Interviewer: The target is a C2 domain-containing protein from the IRL clade.

Target sequence: MTRNGELKISLITARGFHNNDFIKDVNPYVIVKYTWAQTKVSRVSYAPTVYGTDPWWNDIFYFDTTNNCINVLQMKLYENATHKLIGIADIPLDSVFFVDSVPETDYQIFNDHGVYVGDIYVALAFTPHQED

Starting nanobody, numbered sequentially like the target: QVQLVESGGGLVQAGGTLKLSCAASGSFFDPVYMAWYRQAPGKQRELVASIYLDGDTYYADSVKGRFTISKDNAENTLYLRMNSLKPEDTAVYYCKAYVIVGYGSEPYWGQGTQVTVSS

The predicted pose of the binder on its target:
């Protein structure tokens, strides 16, 4: 189920990376795709230079859902230094279209081999367009 | 600081070929996502093609098989090769880039280049 309005995405943090031998000391950024035409890029994560610190962004993205049937938001995470793909998280949107607000929730990140590599923490909000 | 400048537009007969360029000027430019959009008179701006830094690409159905997006990292230039042009491709074509600057990421837009396809 989809609704016409404004979708607000809060990209908060990701966790679990420091337990993965292939994902160390990264300052990732995230490409956030609602549709191919509504694709946005986060800042590079805030991270101390200290090994093992979880990345965090506190970035907010807005998407217009008018006349779209998209019910999954895609987040692709990349290493800033190498621009290699860390993994992909699919964020279901059905709940936020139903209840207008989903608090910070963890979503699994899978790499390009389908292996779980950590969790991304995202909050969702939805504001309907007037007259729908 | 970063300015995107499109070039290569013009008037061409249907079936013709054009190559658009989008060059960055100013500060160091290392975009992580670039795209071509177009806007025909009286219509909303629409995505034509996009390219991720990892090489993943997308094409709108209306241009798939006719247009090719590419990027020259050495010259920091985005290209759109347009073959088999149709009058329906007539529009102002815009370059868009996301560039990471410090701890922020902001989209940049060019001023556009006119493409006119005569029947």
């Amino acid at each position: 189920m989809t609704r016409n309005g404004e979708l607000k995405i809060s990209l908060i943090t990701a966790r679990g990376f420091h337990n993965n031998d292939f994902i160390k000391d990264v300052n990732p950024y995230v490409i956030v795709k609602y549709t191919w035409a509504q694709t946005k890029v986060s800042r590079v994560s805030y991270a101390p230079t200290v090994y093992g610190t979880d990345p965090w962004w506190n970035d907010i993205f807005y998407f217009d859902t008018t006349n779209n049937c998209i019910n999954v938001l895609q987040m692709k995470l990349y290493e800033n230094a190498t621009h290699k793909l860390i993994g992909i998280a699919d964020i279901p949107l059905d709940s936020v279209f139903f209840v207008d607000s989903v608090p910070e929730t963890d979503y699994q990140i899978f790499n390009d081999h389908g292996v779980y590599v950590g969790d991304i923490y995202v909050a969702l909000a939805f504001t309907p367009h007037q007259e729908d | 600081q970063v300015q995107l400048v499109e070039s290569g537009g013009g008037l061409v007969q249907a079936g013709g070929t054009l190559k658009l360029s989008c060059a960055a000027s100013g500060s160091f430019f290392d975009p992580v996502y670039m795209a071509w959009y177009r806007q025909a008179p009286g219509k909303q701006r629409e995505l034509v093609a996009s390219i991720y830094l990892d090489g993943d690409t997308y094409y709108a159905d209306s241009v798939k098989g006719r247009f090719t997006i590419s990027k020259d990292n050495a010259e920091n230039t985005l290209y759109l090769r347009m073959n088999s042009l149709k009058p329906e491709d007539t529009a102002v074509y815009y370059c868009k880039a996301y560039v990471i600057v410090g701890y922020g990421s902001e989209p940049y837009w060019g001023q556009g280049t006119q493409v006119t396809v005569s029947s």

Designer: All structures and effects here are computed, so each verdict reflects a prediction rather than an assay.

Interviewer: Is binding lost with Tyr103Arg in the nanobody's CDR3?

Designer: No, predicted binding improves. Tyr103 only rests against the target's Tyr46. Arg103 keeps that contact and adds hydrogen bonds to the target's backbone at Val44 and Ser45. The Val44 bond is backbone to backbone, so the gain may come from how the loop settles more than from the charge. This design becomes the template.

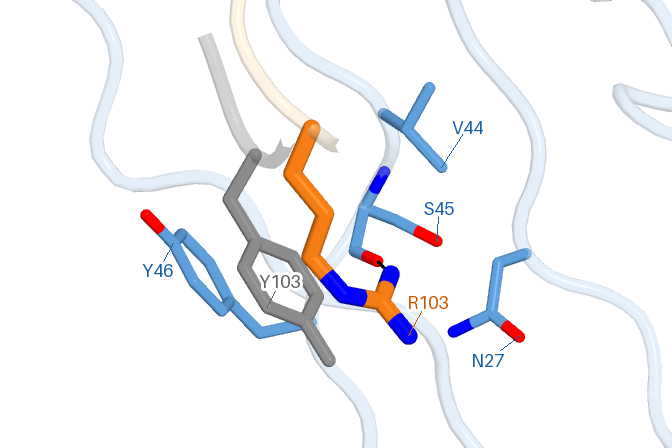
Tyr103Arg beside target Val44, Ser45 and Tyr46, with the old side chain gray, the new one orange and the target's residues blue. Throughout, dashed lines are the polar contacts of just the one model drawn; the text follows the consensus of the predictions, so the two can differ.

Interviewer: Would Tyr58Asn in CDR2, with Ser105Gly in CDR3, help or hurt?

Designer: Hurt, badly, in the prediction. In the template, Tyr58 lies against the target's Trp36, and Ser105 hydrogen-bonds to the backbone of its Val41. The substitutions remove a ring and a hydroxyl, and no reliable bound structure emerges. I can't separate their effects.

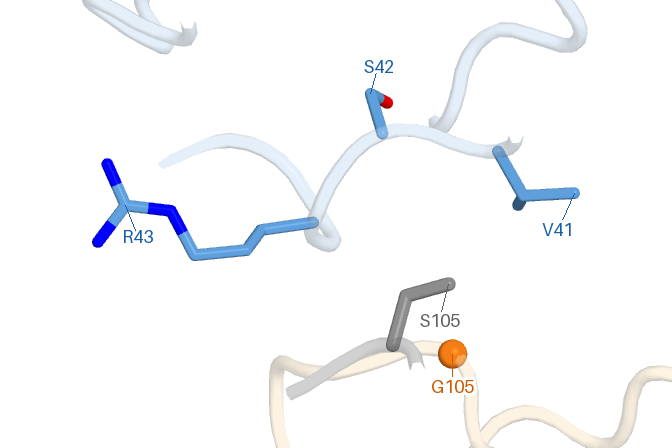
Ser105Gly near target Val41, Ser42 and Arg43.

Interviewer: Would Tyr98Arg in CDR3 be a step backward?

Designer: Yes, predicted binding worsens sharply. Tyr98 lies against Lys40 and Val41 on a target strand, and with arginine the binder has no convincing placement. A broad ring probably suits those residues' hydrocarbon surfaces, whereas arginine brings a positive charge close to the lysine.

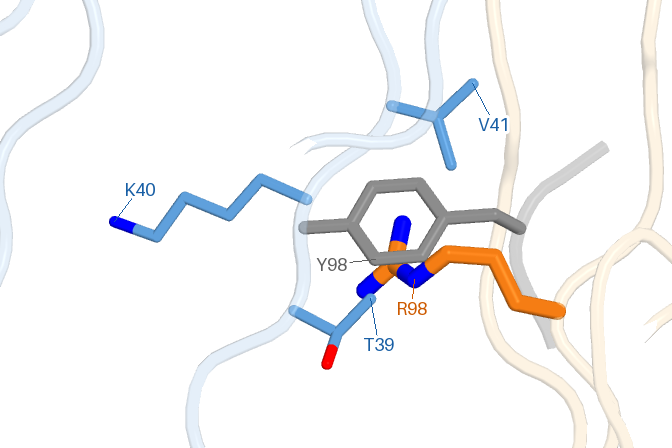
Tyr98Arg beside target Thr39, Lys40 and Val41.

Interviewer: Does binding rise after Asp54Leu in CDR2 plus Ile100Leu in CDR3?

Designer: No, it is predicted to fall steeply. Asp54 forms a salt bridge with the target's Lys76 and a hydrogen bond with its Tyr78, and leucine can do neither. Ile100 sits against target Tyr29 and Val44, where a differently branched chain may also fit less well. The modelled complex is too uncertain to show new contacts.

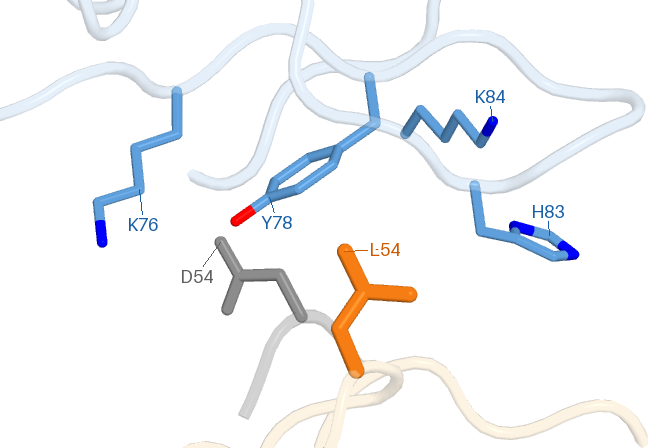
Asp54Leu near target Lys76, Tyr78, His83 and Lys84.

Interviewer: After Asp54Ile and Ser105Val, does the nanobody bind more or less avidly?

Designer: Far less avidly, the prediction suggests, and again it finds no dependable binding position. Both substitutions replace polar groups with branched hydrocarbon, giving up Asp54's bonds to target Lys76 and Tyr78 and the serine hydroxyl near target Val41. Either could be responsible.

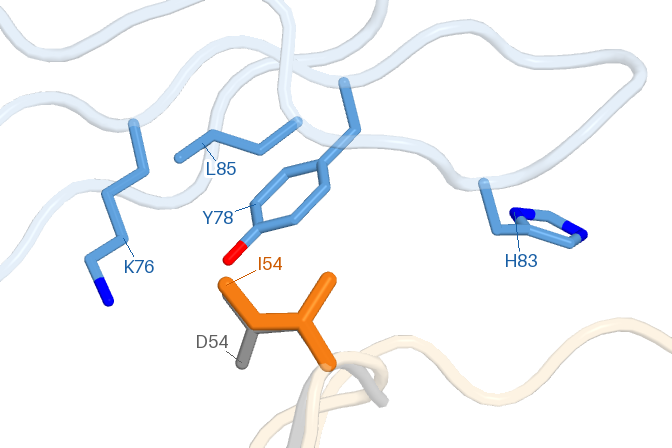
Asp54Ile, laid onto the template's pose, near target Lys76, Tyr78, His83 and Leu85.

Interviewer: Is binding lost with Tyr52Lys and Tyr58Pro, both in CDR2?

Designer: Yes, predicted binding declines severely. Tyr52 covers the target's Ile31, Trp36 and Lys76, while Tyr58 also meets Trp36. Lysine might be repelled by Lys76, and proline might distort the binder's backbone, but with no trustworthy arrangement to inspect, those remain guesses.

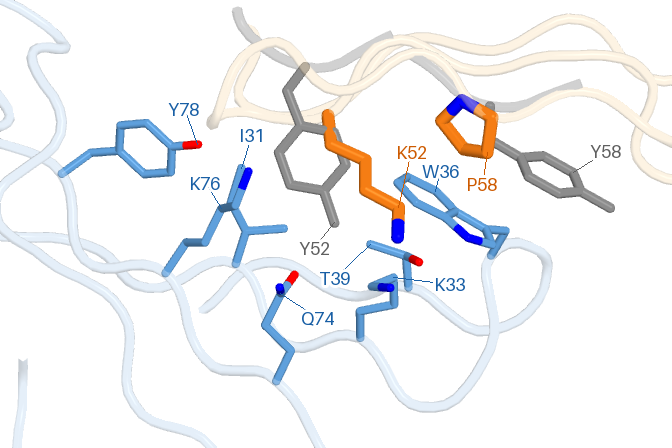
Tyr52Lys and Tyr58Pro near target Ile31, Trp36, Lys76 and Tyr78.

Interviewer: Would Leu53Pro in CDR2 help or hurt?

Designer: Help, and by a large predicted margin. Leu53 touches the target's His83, whereas Pro53 nestles against its Tyr29, Ile31 and Tyr78. Proline's compact ring often fits well against aromatic side chains, and it may steady the loop too. The gain comes even though binder Val32 loses contact with target Val41 and Arg103 loses its hydrogen bonds to Val44 and Ser45. This is the new template.

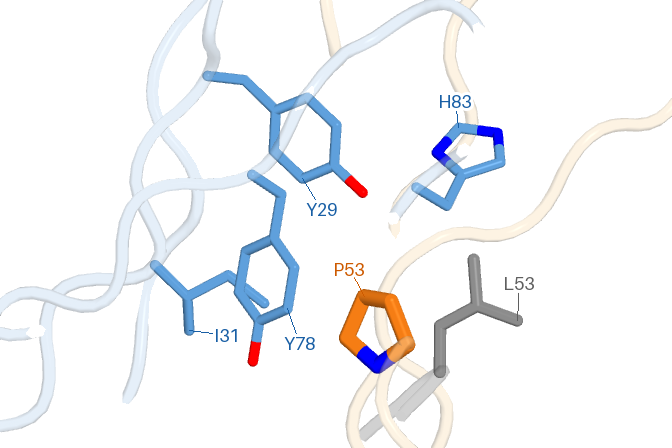
Leu53Pro among target Tyr29, Ile31, Tyr78 and His83.

Interviewer: Would Pro53Arg then be a step backward?

Designer: Yes, a long one for predicted binding. Arg53 leaves the target's Tyr29, Ile31 and Tyr78 for His83, much as leucine did, and neighboring Asp54 loses its salt bridge to Lys76. The Val32 contact and Arg103's bond to Val44 return without compensating. The patch seems to favor a compact ring over longer chains.

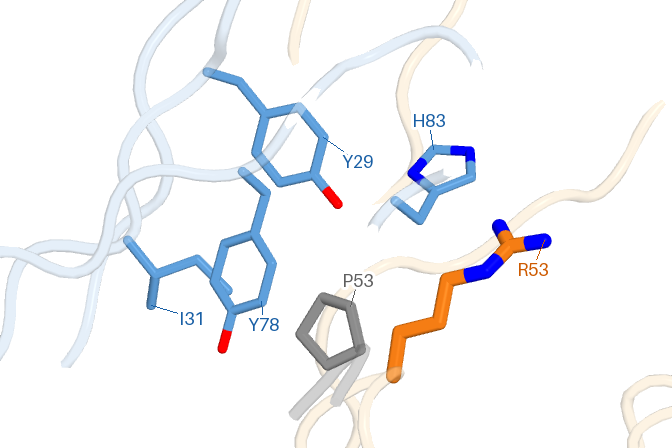
Pro53Arg among target Tyr29, Ile31, Tyr78 and His83.

Interviewer: Does binding rise after Asp54Met together with Tyr58Met?

Designer: No, the computed binding falls a long way. Met54 trades aspartate's bonds with target Lys76 and Tyr78 for contact with His83 and Lys84. Met58 still meets target Trp36 and also reaches Lys33. Elsewhere on the binder, Ala60 gains contact with Trp36, Tyr52 loses it, and Asp56 loses its own salt bridge to Lys76. Leaving that lysine without acidic partners is a plausible cost, though the methionines aren't separated here.

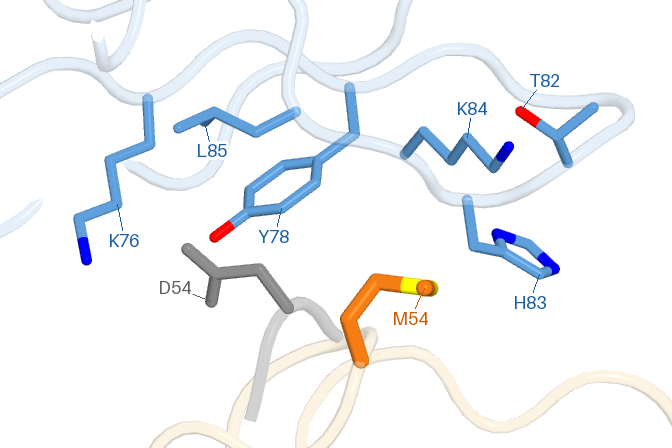
Asp54Met near target Lys76, Tyr78, His83 and Lys84.

Interviewer: After Asp56Glu and Tyr58Gly in CDR2, does it bind more or less avidly?

Designer: Apparently neither; predicted binding looks about unchanged. Glu56 keeps the salt bridge to target Lys76, though Asp54's is lost. Gly58 hardly reaches target Trp36, and Tyr52 slips off it, but the binder's Ala60 moves against it and Leu47 gains a backbone hydrogen bond to it. Arg103 also regains its bond to Val44. These shifts may offset the losses, so Tyr58's ring is dispensable, at least in this combination. The template stays.

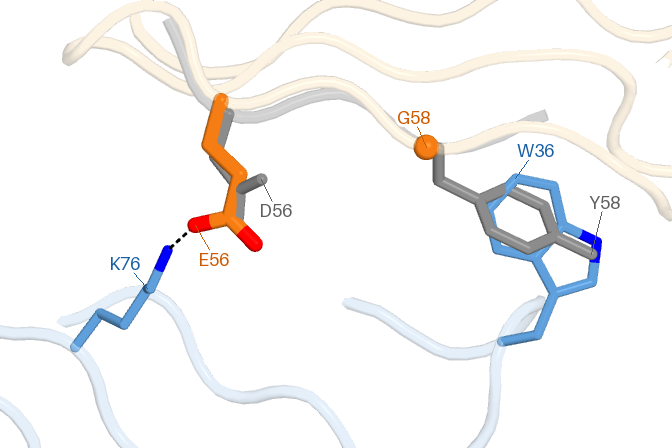
Asp56Glu and Tyr58Gly beside target Trp36 and Lys76.

Interviewer: Is binding lost with Pro31Leu in CDR1 and Tyr52Leu in CDR2?

Designer: No, the prediction shows a gain. Binder position 31 has no persistent target contact with either side chain. Leu52 keeps tyrosine's contacts with target Ile31 and Lys76 but gives up Trp36 and Tyr78. Meanwhile, Val32 returns to target Val41, and Arg103 recovers its hydrogen bonds to Val44 and Ser45. The benefit may therefore be indirect, through how the loops sit. Both substitutions enter the template.

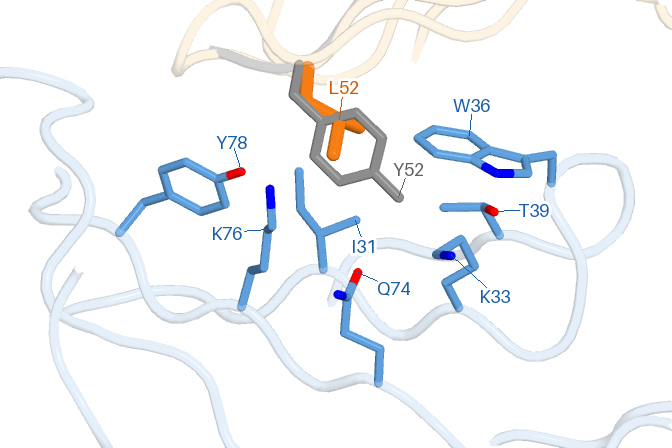
Tyr52Leu near target Ile31, Trp36, Lys76 and Tyr78.

Interviewer: Would Asp54Met on its own help or hurt?

Designer: Hurt, greatly, according to the prediction, which no longer yields a credible complex. This time the substitution is isolated. Methionine cannot replace aspartate's salt bridge to target Lys76 or its hydrogen bond to Tyr78. That fits the poor showing of every design with a hydrophobic residue here, and suggests this site needs the carboxylate.

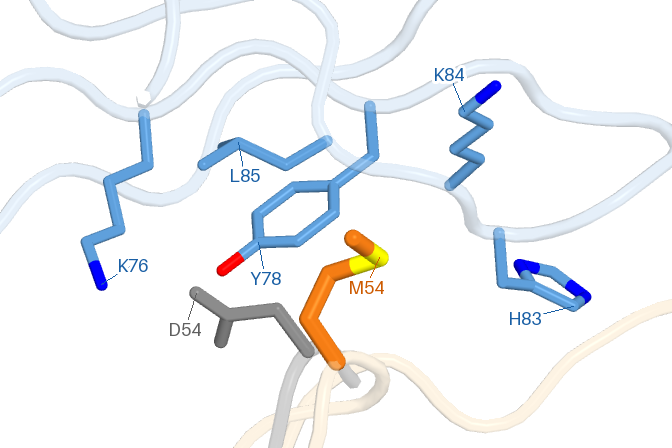
Asp54Met, laid onto the template's pose, near target Lys76, Tyr78, His83 and Lys84.

Interviewer: Would Arg103Asp be a step backward?

Designer: No, in predicted binding it's more like standing still. Asp103 gives up arginine's packing against target Val44 and Tyr46 and the hydrogen bond to Ser45, but gains a salt bridge with target Arg43. The backbone bond to Val44 survives. Opposite charges thus do about equally well, perhaps because each finds its own partners while the backbone pairing holds. The template keeps arginine.

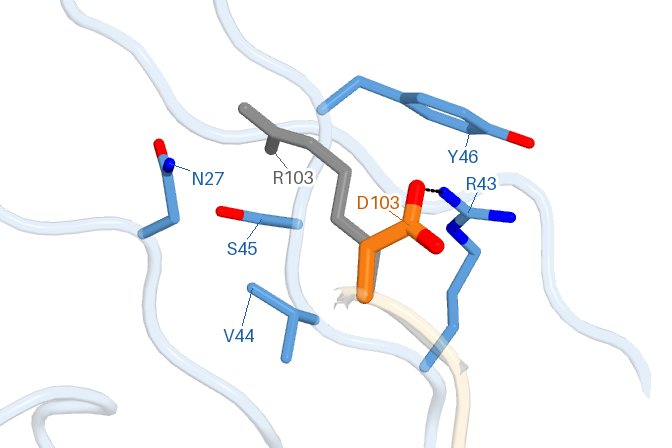
Arg103Asp beside target Arg43, Val44, Ser45 and Tyr46.

Interviewer: Does binding rise after Leu52Ile?

Designer: No, it falls in the prediction. Both side chains touch the target's Ile31 and Lys76, so the contacts don't explain the difference. Isoleucine branches closer to the backbone, which might suit this loop less well.

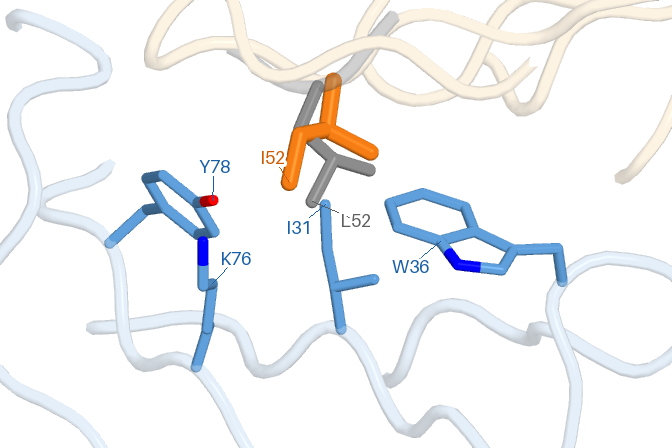
Leu52Ile near target Ile31, Trp36, Lys76 and Tyr78.

Interviewer: After Ser50Leu and Asp56Ser in CDR2, does it bind more or less avidly?

Designer: Much less avidly, going by the prediction. Ser50 only grazes the target's Trp36, while Leu50 presses against it. Ser56 still hydrogen-bonds to target Lys76, but the salt bridge is gone. Since glutamate was tolerated at 56, the lost charge is a reasonable suspect, although leucine could also be crowding the tryptophan.

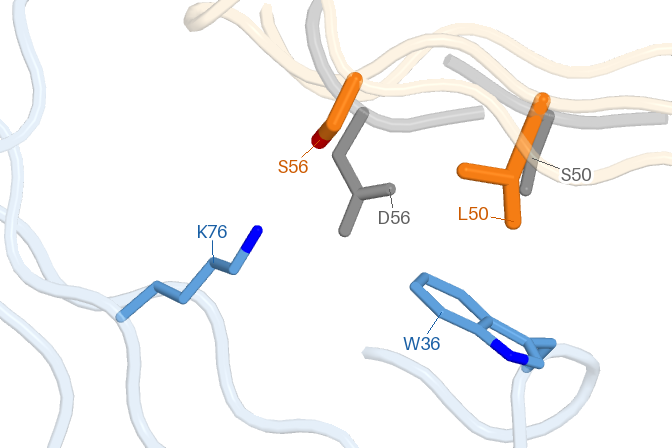
Ser50Leu and Asp56Ser beside target Trp36 and Lys76.

Interviewer: Is binding lost with Leu52Tyr, which restores the original residue?

Designer: No, predicted binding is essentially preserved. Tyr52 keeps target Ile31 and Lys76 and again reaches Trp36 and Tyr78, while binder Ser105 loses its packing against Val41. The extra reach brings no clear benefit, so leucine stays. Because this reversal costs so little, the earlier paired gain probably owes more to Pro31Leu, even though that residue makes no steady contact with the target.

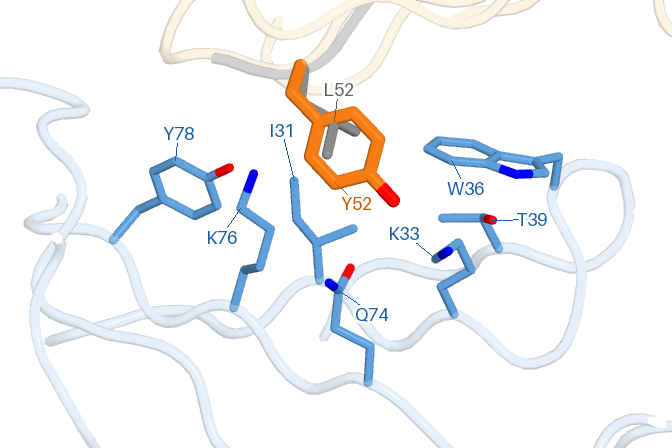
Leu52Tyr near target Ile31, Trp36, Lys76 and Tyr78.

Interviewer: Which design comes out best overall?

Designer: The one carrying Pro31Leu, Tyr52Leu, Leu53Pro and Tyr103Arg. Its predicted binding is far better than the starting nanobody's, and its interface is modelled with confidence.

Its sequence is: QVQLVESGGGLVQAGGTLKLSCAASGSFFDLVYMAWYRQAPGKQRELVASILPDGDTYYADSVKGRFTISKDNAENTLYLRMNSLKPEDTAVYYCKAYVIVGRGSEPYWGQGTQVTVSS

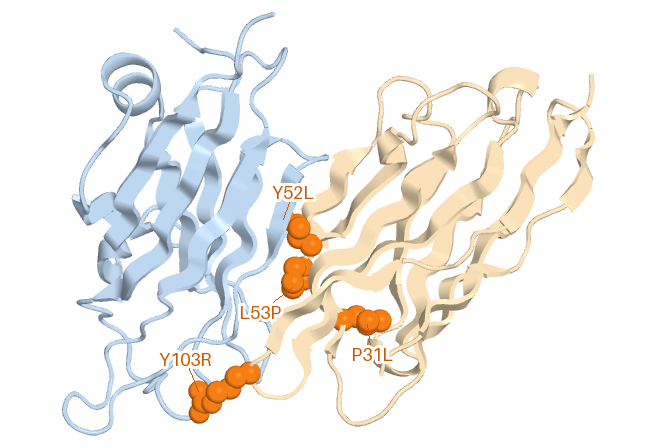
The whole final complex, with the target pale blue, the binder pale orange and the side chains that differ from the start as orange spheres.

Interviewer: What does this target want from a binder?

Designer: In CDR2, the predictions favor acidic residues facing the target's Lys76: aspartate at 54, which also bonds to Tyr78, and probably aspartate or glutamate at 56. Beside them, they favor proline at 53 against target Ile31 and Tyr78, and leucine or tyrosine at 52. In CDR1, leucine appears preferable to proline at 31, probably for loop shape.

In CDR3, they favor Tyr98 against target Lys40 and Val41, and a residue at 103 whose backbone pairs with Val44, whether arginine or aspartate. Ile100 and Ser105 contact the same stretch and seem sensible to keep, although they only change alongside other substitutions. The binder's Val32 and Tyr33, with framework Tyr37 and Leu47, also support the modelled interface, but no design varies them.

The predictions argue against hydrophobic replacements for Asp54, arginine at 53 or 98, isoleucine at 52, and combining a bulkier residue at 50 with an uncharged one at 56. Added contact alone is no guarantee of better predicted binding: shape and charge have to suit the target residues opposite.